# Designing a minibinder for a DUF7768 domain-containing protein

The target is a DUF7768 domain-containing protein from Aurantimonas coralicida.

Target sequence: METHKLAILCAPFRKRSAGDITRMKRAKSELLKRGWLPIFLPDTLVDVLDDDDDEQRVLAVAASSFFCRTMADFPDAEMVVVGLHMTVGMRSDVASWLDAGGPAPRNIADVIFNGEKEEVDDGGNH

Starting binder sequence: MIMTIEELFEKLKKANKKGIDNLSPDELGEIIYLIKIGIENEKDEENREKLKWYLILFKPAEEEEE

Predicted complex (target, then binder):
Amino acid sequence: METHKLAILCAPFRKRSAGDITRMKRAKSELLKRGWLPIFLPDTLVDVLDDDDDEQRVLAVAASSFFCRTMADFPDAEMVVVGLHMTVGMRSDVASWLDAGGPAPRNIADVIFNGEKEEVDDGGNH
Amino acid sequence: MIMTIEELFEKLKKANKKGIDNLSPDELGEIIYLIKIGIENEKDEENREKLKWYLILFKPAEEEEE
Repeated sequence: METHKLAILCAPFRKRSAGDITRMKRAKSELLKRGWLPIFLPDTLVDVLDDDDDEQRVLAVAASSFFCRTMADFPDAEMVVVGLHMTVGMRSDVASWLDAGGPAPRNIADVIFNGEKEEVDDGGNH
Repeated sequence: MIMTIEELFEKLKKANKKGIDNLSPDELGEIIYLIKIGIENEKDEENREKLKWYLILFKPAEEEEE
């Protein structure tokens, strides 16, 4: 499918477990298959951020929230939440997105399963 | 009291700008109440979903201390 949507990913970044990393990789892969361009801004900062530096942590959260606020008006952009928990940074991202007028965020499961399971069917074969 | 959905979103945005830690318990309680009433009464699905996400932001998350 051709790319036609941006997925602004909202997910844990600091002190990620192996599960967090795997969920993000799977989410990106599944979104690409469905014509979304997945964008997770903190990925662009991993080589300059020190997990033990609190000031860099604050800067990274602020940068992510600024990106979310900025993208809230972008055509065909939607926020997609990935993860089992909402971290402080993720809450900041969601707040910035909503306050800027962004459409309601979607959980990654809703994007993946509703799109595929809906097509398989539910009595729709008649 | 008749508050439009747009007036409610502006109130929520102002509360977010002020910061949840800077809201008194009474202010926070009022905000949560207004969101819940909005979810119950709002007919537009998109607006209702936005209110559900705002509710998450104003109710304490259970985790992530340090």

Every structure and every effect on binding described here comes from computation, not from experiment.

## Mutant 1

Q: Is Y54E/L57V predicted to bind more or less avidly than the incumbent, the best design so far?

A: About equally avidly in the model, so the starting design stays. In the binder's third helix, Y54 lies against target L98 and hydrogen-bonds to its backbone and to D99, while L57 rests on target R91, V94 and A95. The mutant docks differently: E54 forms a salt bridge with target R23, and V57 touches R23 and hydrogen-bonds through its backbone to R26. The tie therefore says little about how either replacement suits the original site.

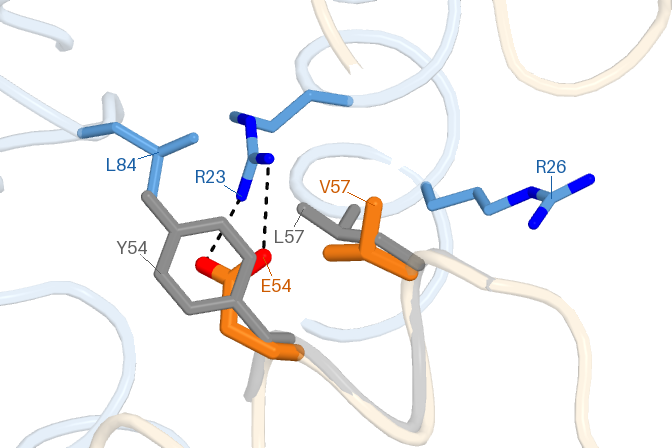
Y54E/L57V near target R23, R26 and L84, with the old binder laid onto the new pose, old side chains gray, new ones orange and target residues blue. Only one of the repeated predictions is pictured each time, with dashes for its possible hydrogen bonds; the text goes by what most predictions agree on, which may be fewer bonds.

## Mutant 2

Q: Does N16T/E49Y/L57R weaken or strengthen the modelled association?

A: It greatly weakens the predicted association and is dropped. In the incumbent, first-helix N16 hydrogen-bonds to target D99, and third-helix E49 grazes target A104. The mutant finds no reliable docking arrangement. Placing arginine at 57, beside the target's positive R91 and nonpolar V94 and A95, is a plausible cause, but three simultaneous replacements leave that uncertain.

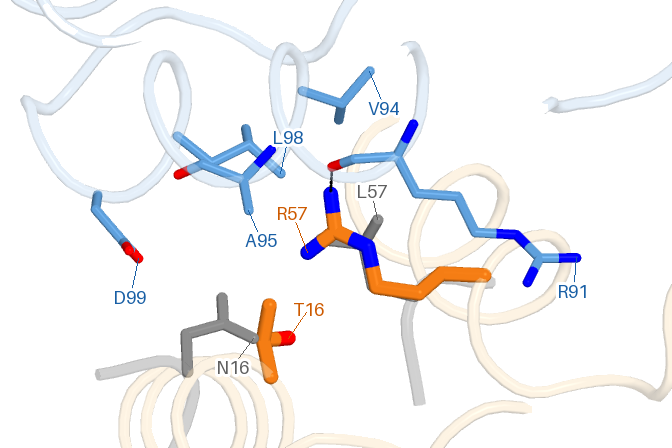
N16T and L57R with target R91, V94, A95, L98 and D99.

## Mutant 3

Q: Does E49D/E64D make the complex less stable?

A: No, predicted stability is about the same, and the incumbent stays. Both replacements shorten an acidic side chain in the third helix. Binder position 49 still only brushes target A104, and position 64 loses a faint touch on target H85. Such marginal contacts probably offer little to lose.

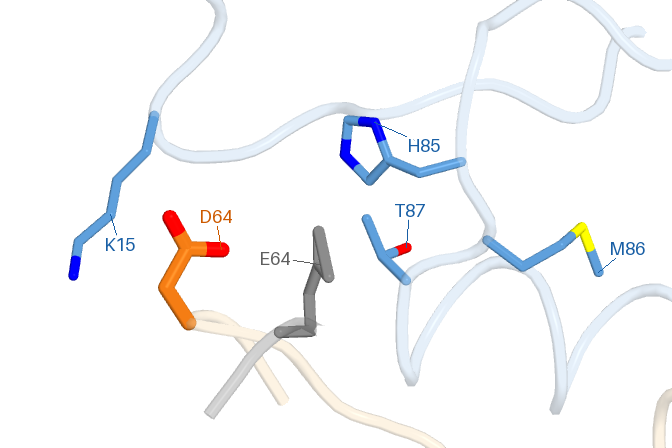
E64D with target K15, H85, M86 and T87.

## Mutant 4

Q: Would K50T bind more weakly than the incumbent, or more strongly?

A: More weakly, the model suggests, so K50 stays. This third-helix lysine lies along target L98, P103 and A104 and hydrogen-bonds to the backbone of G102. Threonine only skims L98 and A104, and binder Y54 also loses its bond to the L98 backbone. Lysine's reach seems to matter, with its carbon chain covering nonpolar surface and its tip meeting the target loop.

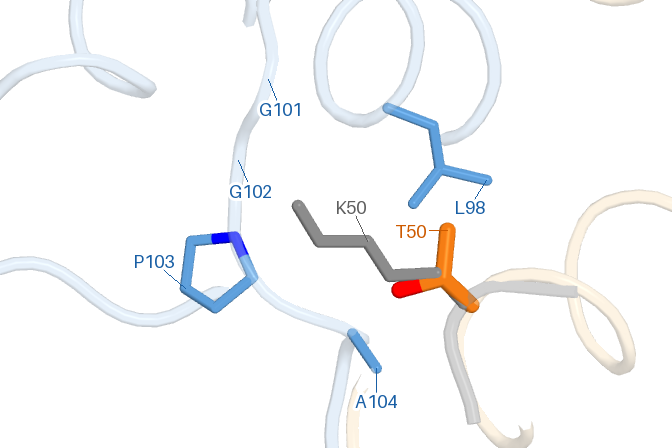
K50T with target L98, G101, G102, P103 and A104.

## Mutant 5

Q: Does N16T/I35L weaken binding?

A: No, it strengthens predicted binding and becomes the incumbent. Binder T16 keeps the hydrogen bond that asparagine made to target D99, while second-helix position 35 has no lasting target contact with either side chain. Binder Y54 trades its bond to the target's L98 backbone for one to the D99 backbone. These small changes do not clearly explain the gain, and neither replacement can be credited alone.

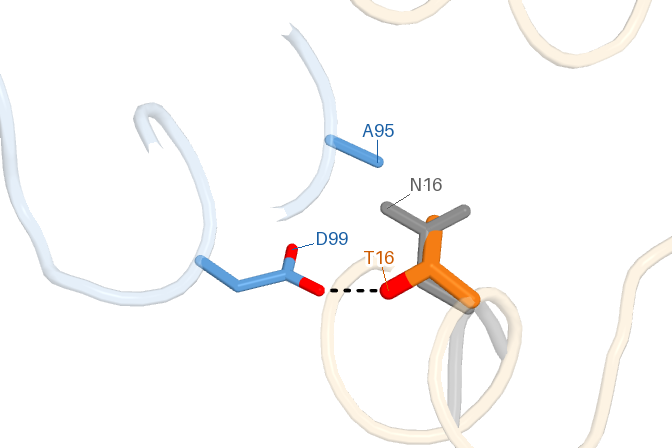
N16T with target A95 and D99.

## Mutant 6

Q: Is I56L/A61F expected to bind more or less avidly than the incumbent?

A: About equally avidly in the model, so it is not kept. Third-helix position 56 hydrogen-bonds to target R91 through its backbone, which leucine does just as isoleucine did. Binder F61 leans on R91 as alanine did, and its much larger ring brings no evident advantage.

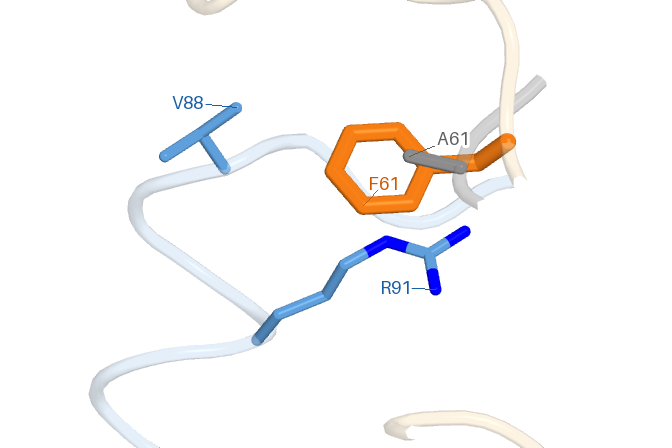
A61F with target V88 and R91.

## Mutant 7

Q: Does Y54F/L57E weaken or strengthen the modelled association?

A: It sharply weakens the predicted association and is discarded. No dependable pose emerges. Phenylalanine removes the hydroxyl that binder Y54 offers target D99, and glutamate puts a charge where L57 covers target R91, V94 and A95. Burying a carboxylate is usually costly, even near an arginine, but this mutant cannot separate the two changes.

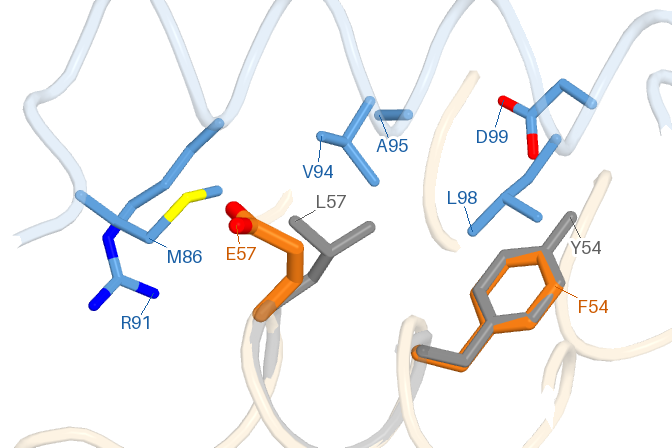
Y54F/L57E laid onto the earlier design's pose, with target M86, R91, V94, A95, L98 and D99.

## Mutant 8

Q: Does Y54F/L57V/E65D make the complex less stable?

A: No, computed stability hardly changes, and the incumbent stays. Binder F54 still covers target L98 but makes no hydrogen bonds to D99, and the smaller V57 retains only target V94. Perhaps in compensation, binder I56 now meets target M86, while D65, near the binder's end, grazes target T87. Since F54 is tolerated here, L57E becomes the likelier cause of the loss in mutant 7.

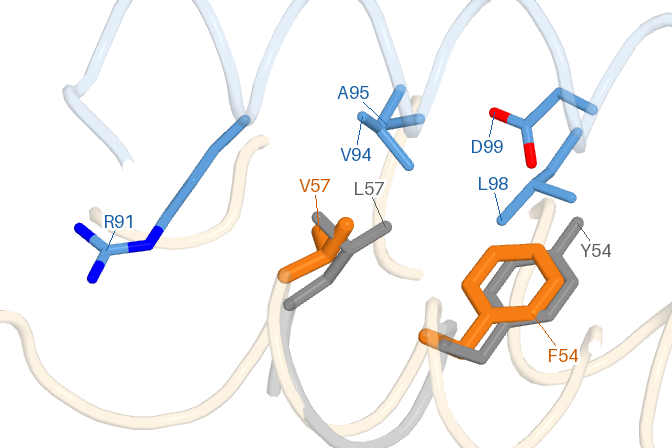
Y54F/L57V with target R91, V94, A95, L98 and D99.

## Mutant 9

Q: Would P60S bind more weakly than the incumbent, or more strongly?

A: More strongly, by prediction, and it becomes the incumbent. The third-helix proline has no persistent target contact, whereas serine sits against target M86 and hydrogen-bonds to R91. The pose shifts: binder D21 and E64 both form salt bridges with R91, and D21 also touches target V88. Serine supplies a hydroxyl and removes proline's backbone constraint, either of which could help the binder settle around this arginine.

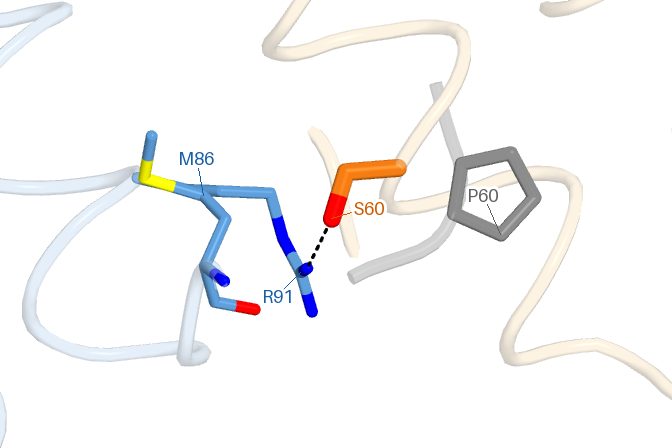
P60S with target M86 and R91, the old binder laid onto the new pose.

## Mutant 10

Q: Does M1S/I20F/E64D weaken binding?

A: No, modelled binding strengthens, and all three replacements carry forward in the new incumbent. In a binder loop, I20 only brushes target R91 and A95, but F20 rests against both. Binder D64 preserves the salt bridge to R91, position 1 stays out of steady contact, and binder D21 loses its contacts with V88 and R91. A flat ring suits the surface of an arginine and an alanine, so F20 is an appealing explanation, though it is not isolated here.

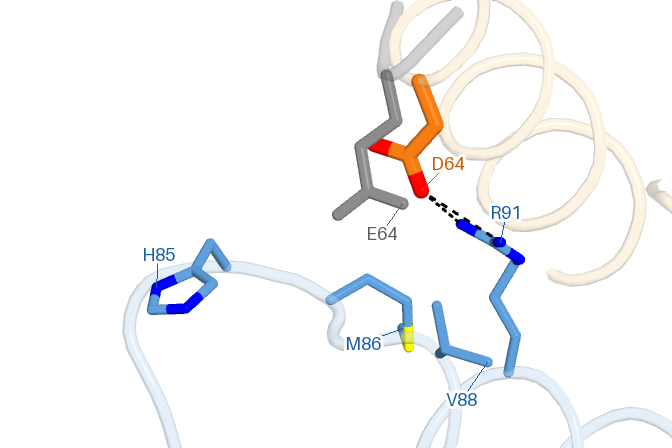
E64D with target H85, M86, V88 and R91.

## Mutant 11

Q: Is E46R predicted to bind more or less avidly than the incumbent?

A: About equally avidly in the model, so E46 stays. This third-helix glutamate hydrogen-bonds to the backbone of target A104, while arginine makes no lasting contact. Losing the bond and reversing the charge at no apparent cost suggests that this contact is dispensable.

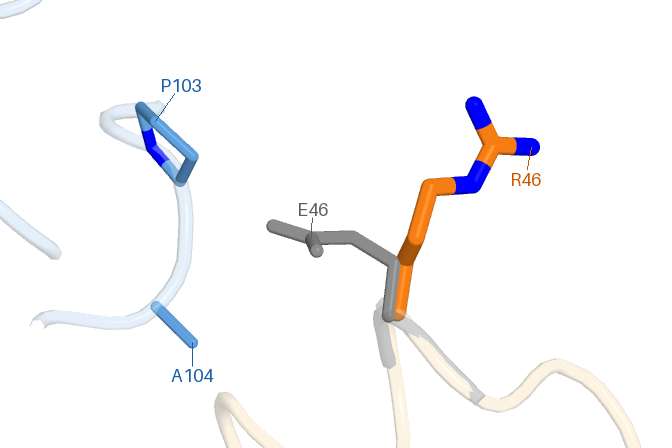
E46R with target P103 and A104.

## Mutant 12

Q: Does L57F weaken or strengthen the modelled association?

A: It severely weakens the predicted association and is rejected. Binder L57 now nestles among target M86, R91, V94 and A95, and with phenylalanine the model cannot place the binder reliably. Both side chains are hydrophobic, so shape is the likely issue: a broad, rigid ring may not fit where a branched leucine does.

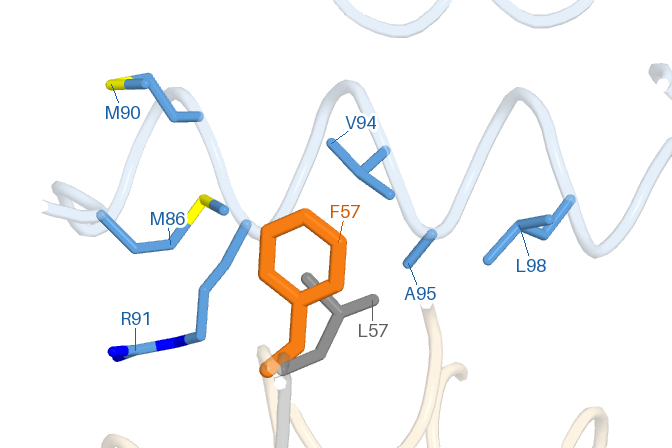
L57F laid onto the earlier design's pose, with target M86, M90, R91, V94, A95 and L98.

## Mutant 13

Q: Does E46D/A61N make the complex less stable?

A: Yes, it is predicted to be less stable, and the incumbent stays. Binder D46 keeps the bond to the target's A104 backbone, but N61 has only glancing contact with target R91, on which alanine rested. Binder S60 and D64 lose their polar links to R91, and F20 loses target A95. The losses cluster around R91, which points toward A61N without proving it responsible.

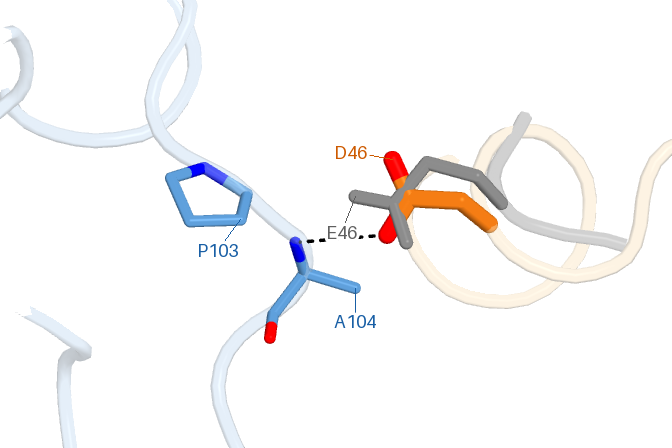
E46D with target P103 and A104.

## Mutant 14

Q: Would E49Y/A61E bind more weakly than the incumbent, or more strongly?

A: More weakly, according to the prediction, so it is set aside. The pose shifts, and binder position 49 goes from grazing target A104 to lying against target K117 and hydrogen-bonding to its backbone. Binder E61 leaves target R91 and just brushes M86, while S60 loses its hold on both. The new contact apparently fails to repay those losses, though either replacement could drive the shift.

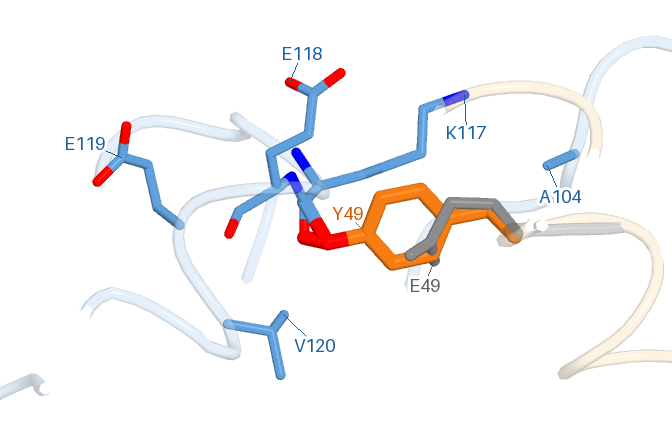
E49Y with target A104, K117, E118, E119 and V120.

## Mutant 15

Q: Does K13I/F20Y weaken binding?

A: Yes, predicted binding falls, and neither replacement is kept. First-helix I13 touches target D99 as lysine did, but lacks a positive charge to complement it. Binder Y20 barely reaches target R91 and loses the contact phenylalanine had with A95. The clearer contact loss is at position 20, although both changes may contribute.

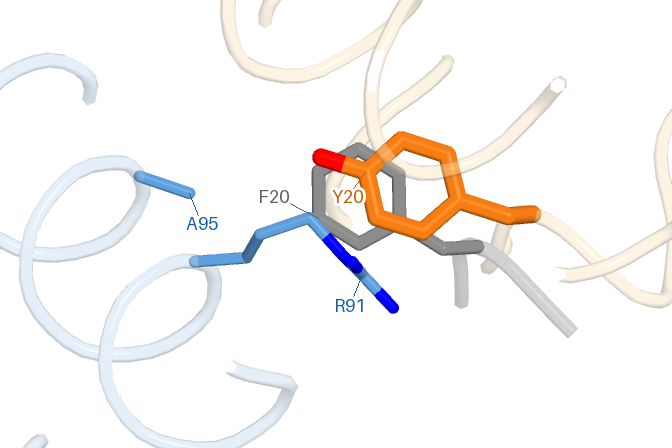
F20Y with target R91 and A95.

## Mutant 16

Q: Is L57Y expected to bind more or less avidly than the incumbent?

A: Far less avidly in the model, so L57 stays. Tyrosine keeps target R91 and A95 but loses M86 and V94. Binder F20 comes away from R91 and A95, and S60 from M86. New contacts, from binder W53 to M86 and V94 and from E46 to target P103, do not make up for it. Together with L57F, this suggests that an aromatic ring is too bulky here.

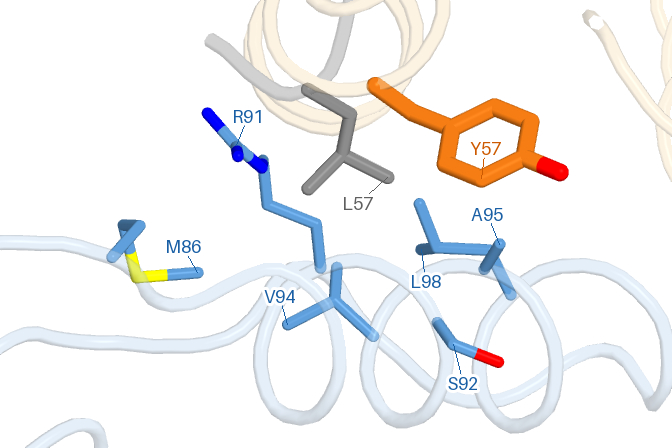
L57Y with target M86, R91, S92, V94, A95 and L98.

## Mutant 17

Q: Does F20Y weaken or strengthen the modelled association?

A: It weakens the predicted association, so F20 stays. Tyrosine only skims target R91 and A95, and binder S60 loses target M86, although binder E46 gains contact with target P103. The added hydroxyl may keep the ring from seating closely. F20Y is thus unfavorable alone and could account for mutant 15, leaving the effect of K13I unresolved.

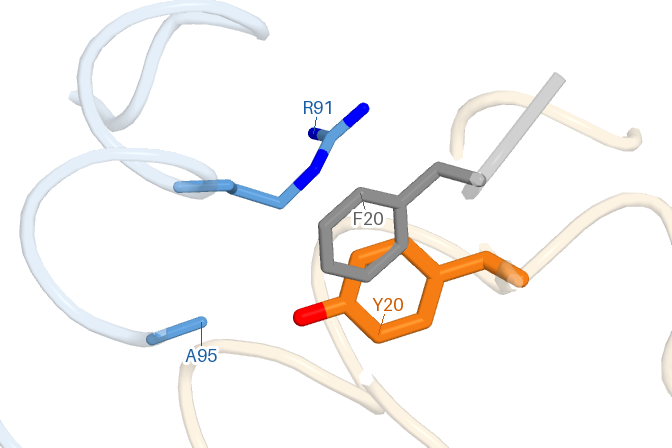
F20Y with target R91 and A95.

## Mutant 18

Q: Does G29A make the complex less stable?

A: No, predicted stability is about the same, and the incumbent stays. Second-helix position 29 makes no sustained target contact as glycine or alanine. Alanine generally favors helices, but any such benefit does not show here.

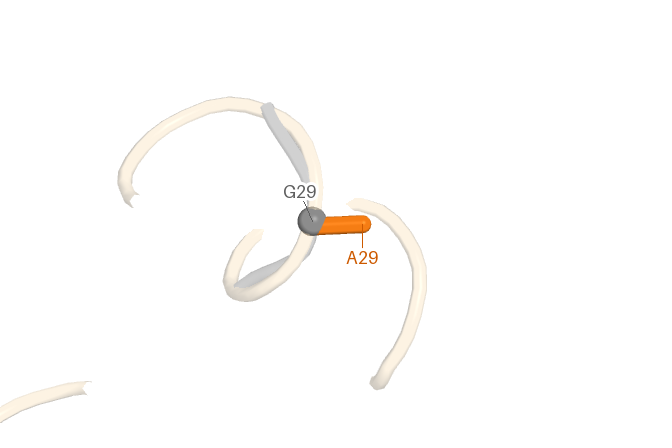
G29A, with no target residue close enough to be drawn.

## What the target wants from a binder

The best design is mutant 10, which carries M1S/N16T/I20F/I35L/P60S/E64D. It has a confidently modelled interface and is predicted to bind far better than the starting design.

Final binder sequence: SIMTIEELFEKLKKATKKGFDNLSPDELGEIIYLLKIGIENEKDEENREKLKWYLILFKSAEEDEE

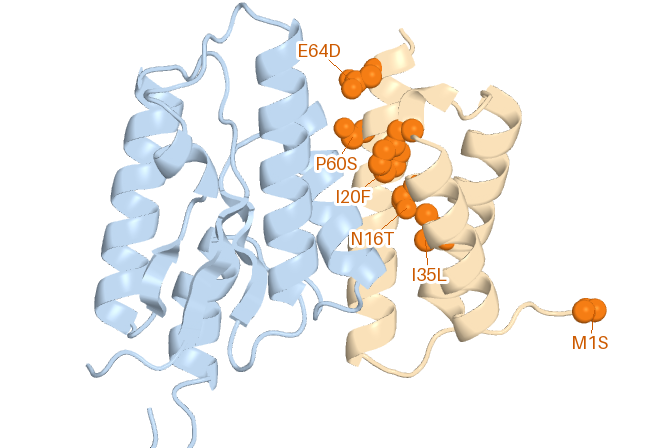
The final complex, with the target pale blue, the binder pale orange and side chains that differ from the start as orange spheres.

The predictions favor a binder whose third helix covers the target helix bearing R91, V94, A95 and L98, along with the loop beyond it. Binder position 57 is especially sensitive and does best with an aliphatic side chain. Leucine fits, and valine is tolerated alongside other changes. Aromatic rings there are strongly disfavored, as are both mutants that put a charge there.

Around target R91, the favored binder residues are phenylalanine rather than tyrosine at 20, serine rather than proline at 60, an acid at 64 and a nonpolar residue at 61. Both mutants with a polar residue at 61 lose ground, though each carries a second replacement.

Toward the target loop, binder position 50 favors lysine's long reach over threonine. Binder W53 lies across target V81, P105 and N107, but is never varied. An aromatic residue at binder position 54 covers target L98, while binder K13, T16 and Y54 gather around target D99. The hydrogen bonds from binder E46 and the Y54 hydroxyl appear more expendable. Above all, the predictions favor avoiding bulk or charge at 57 and changes that loosen the contacts around target R91.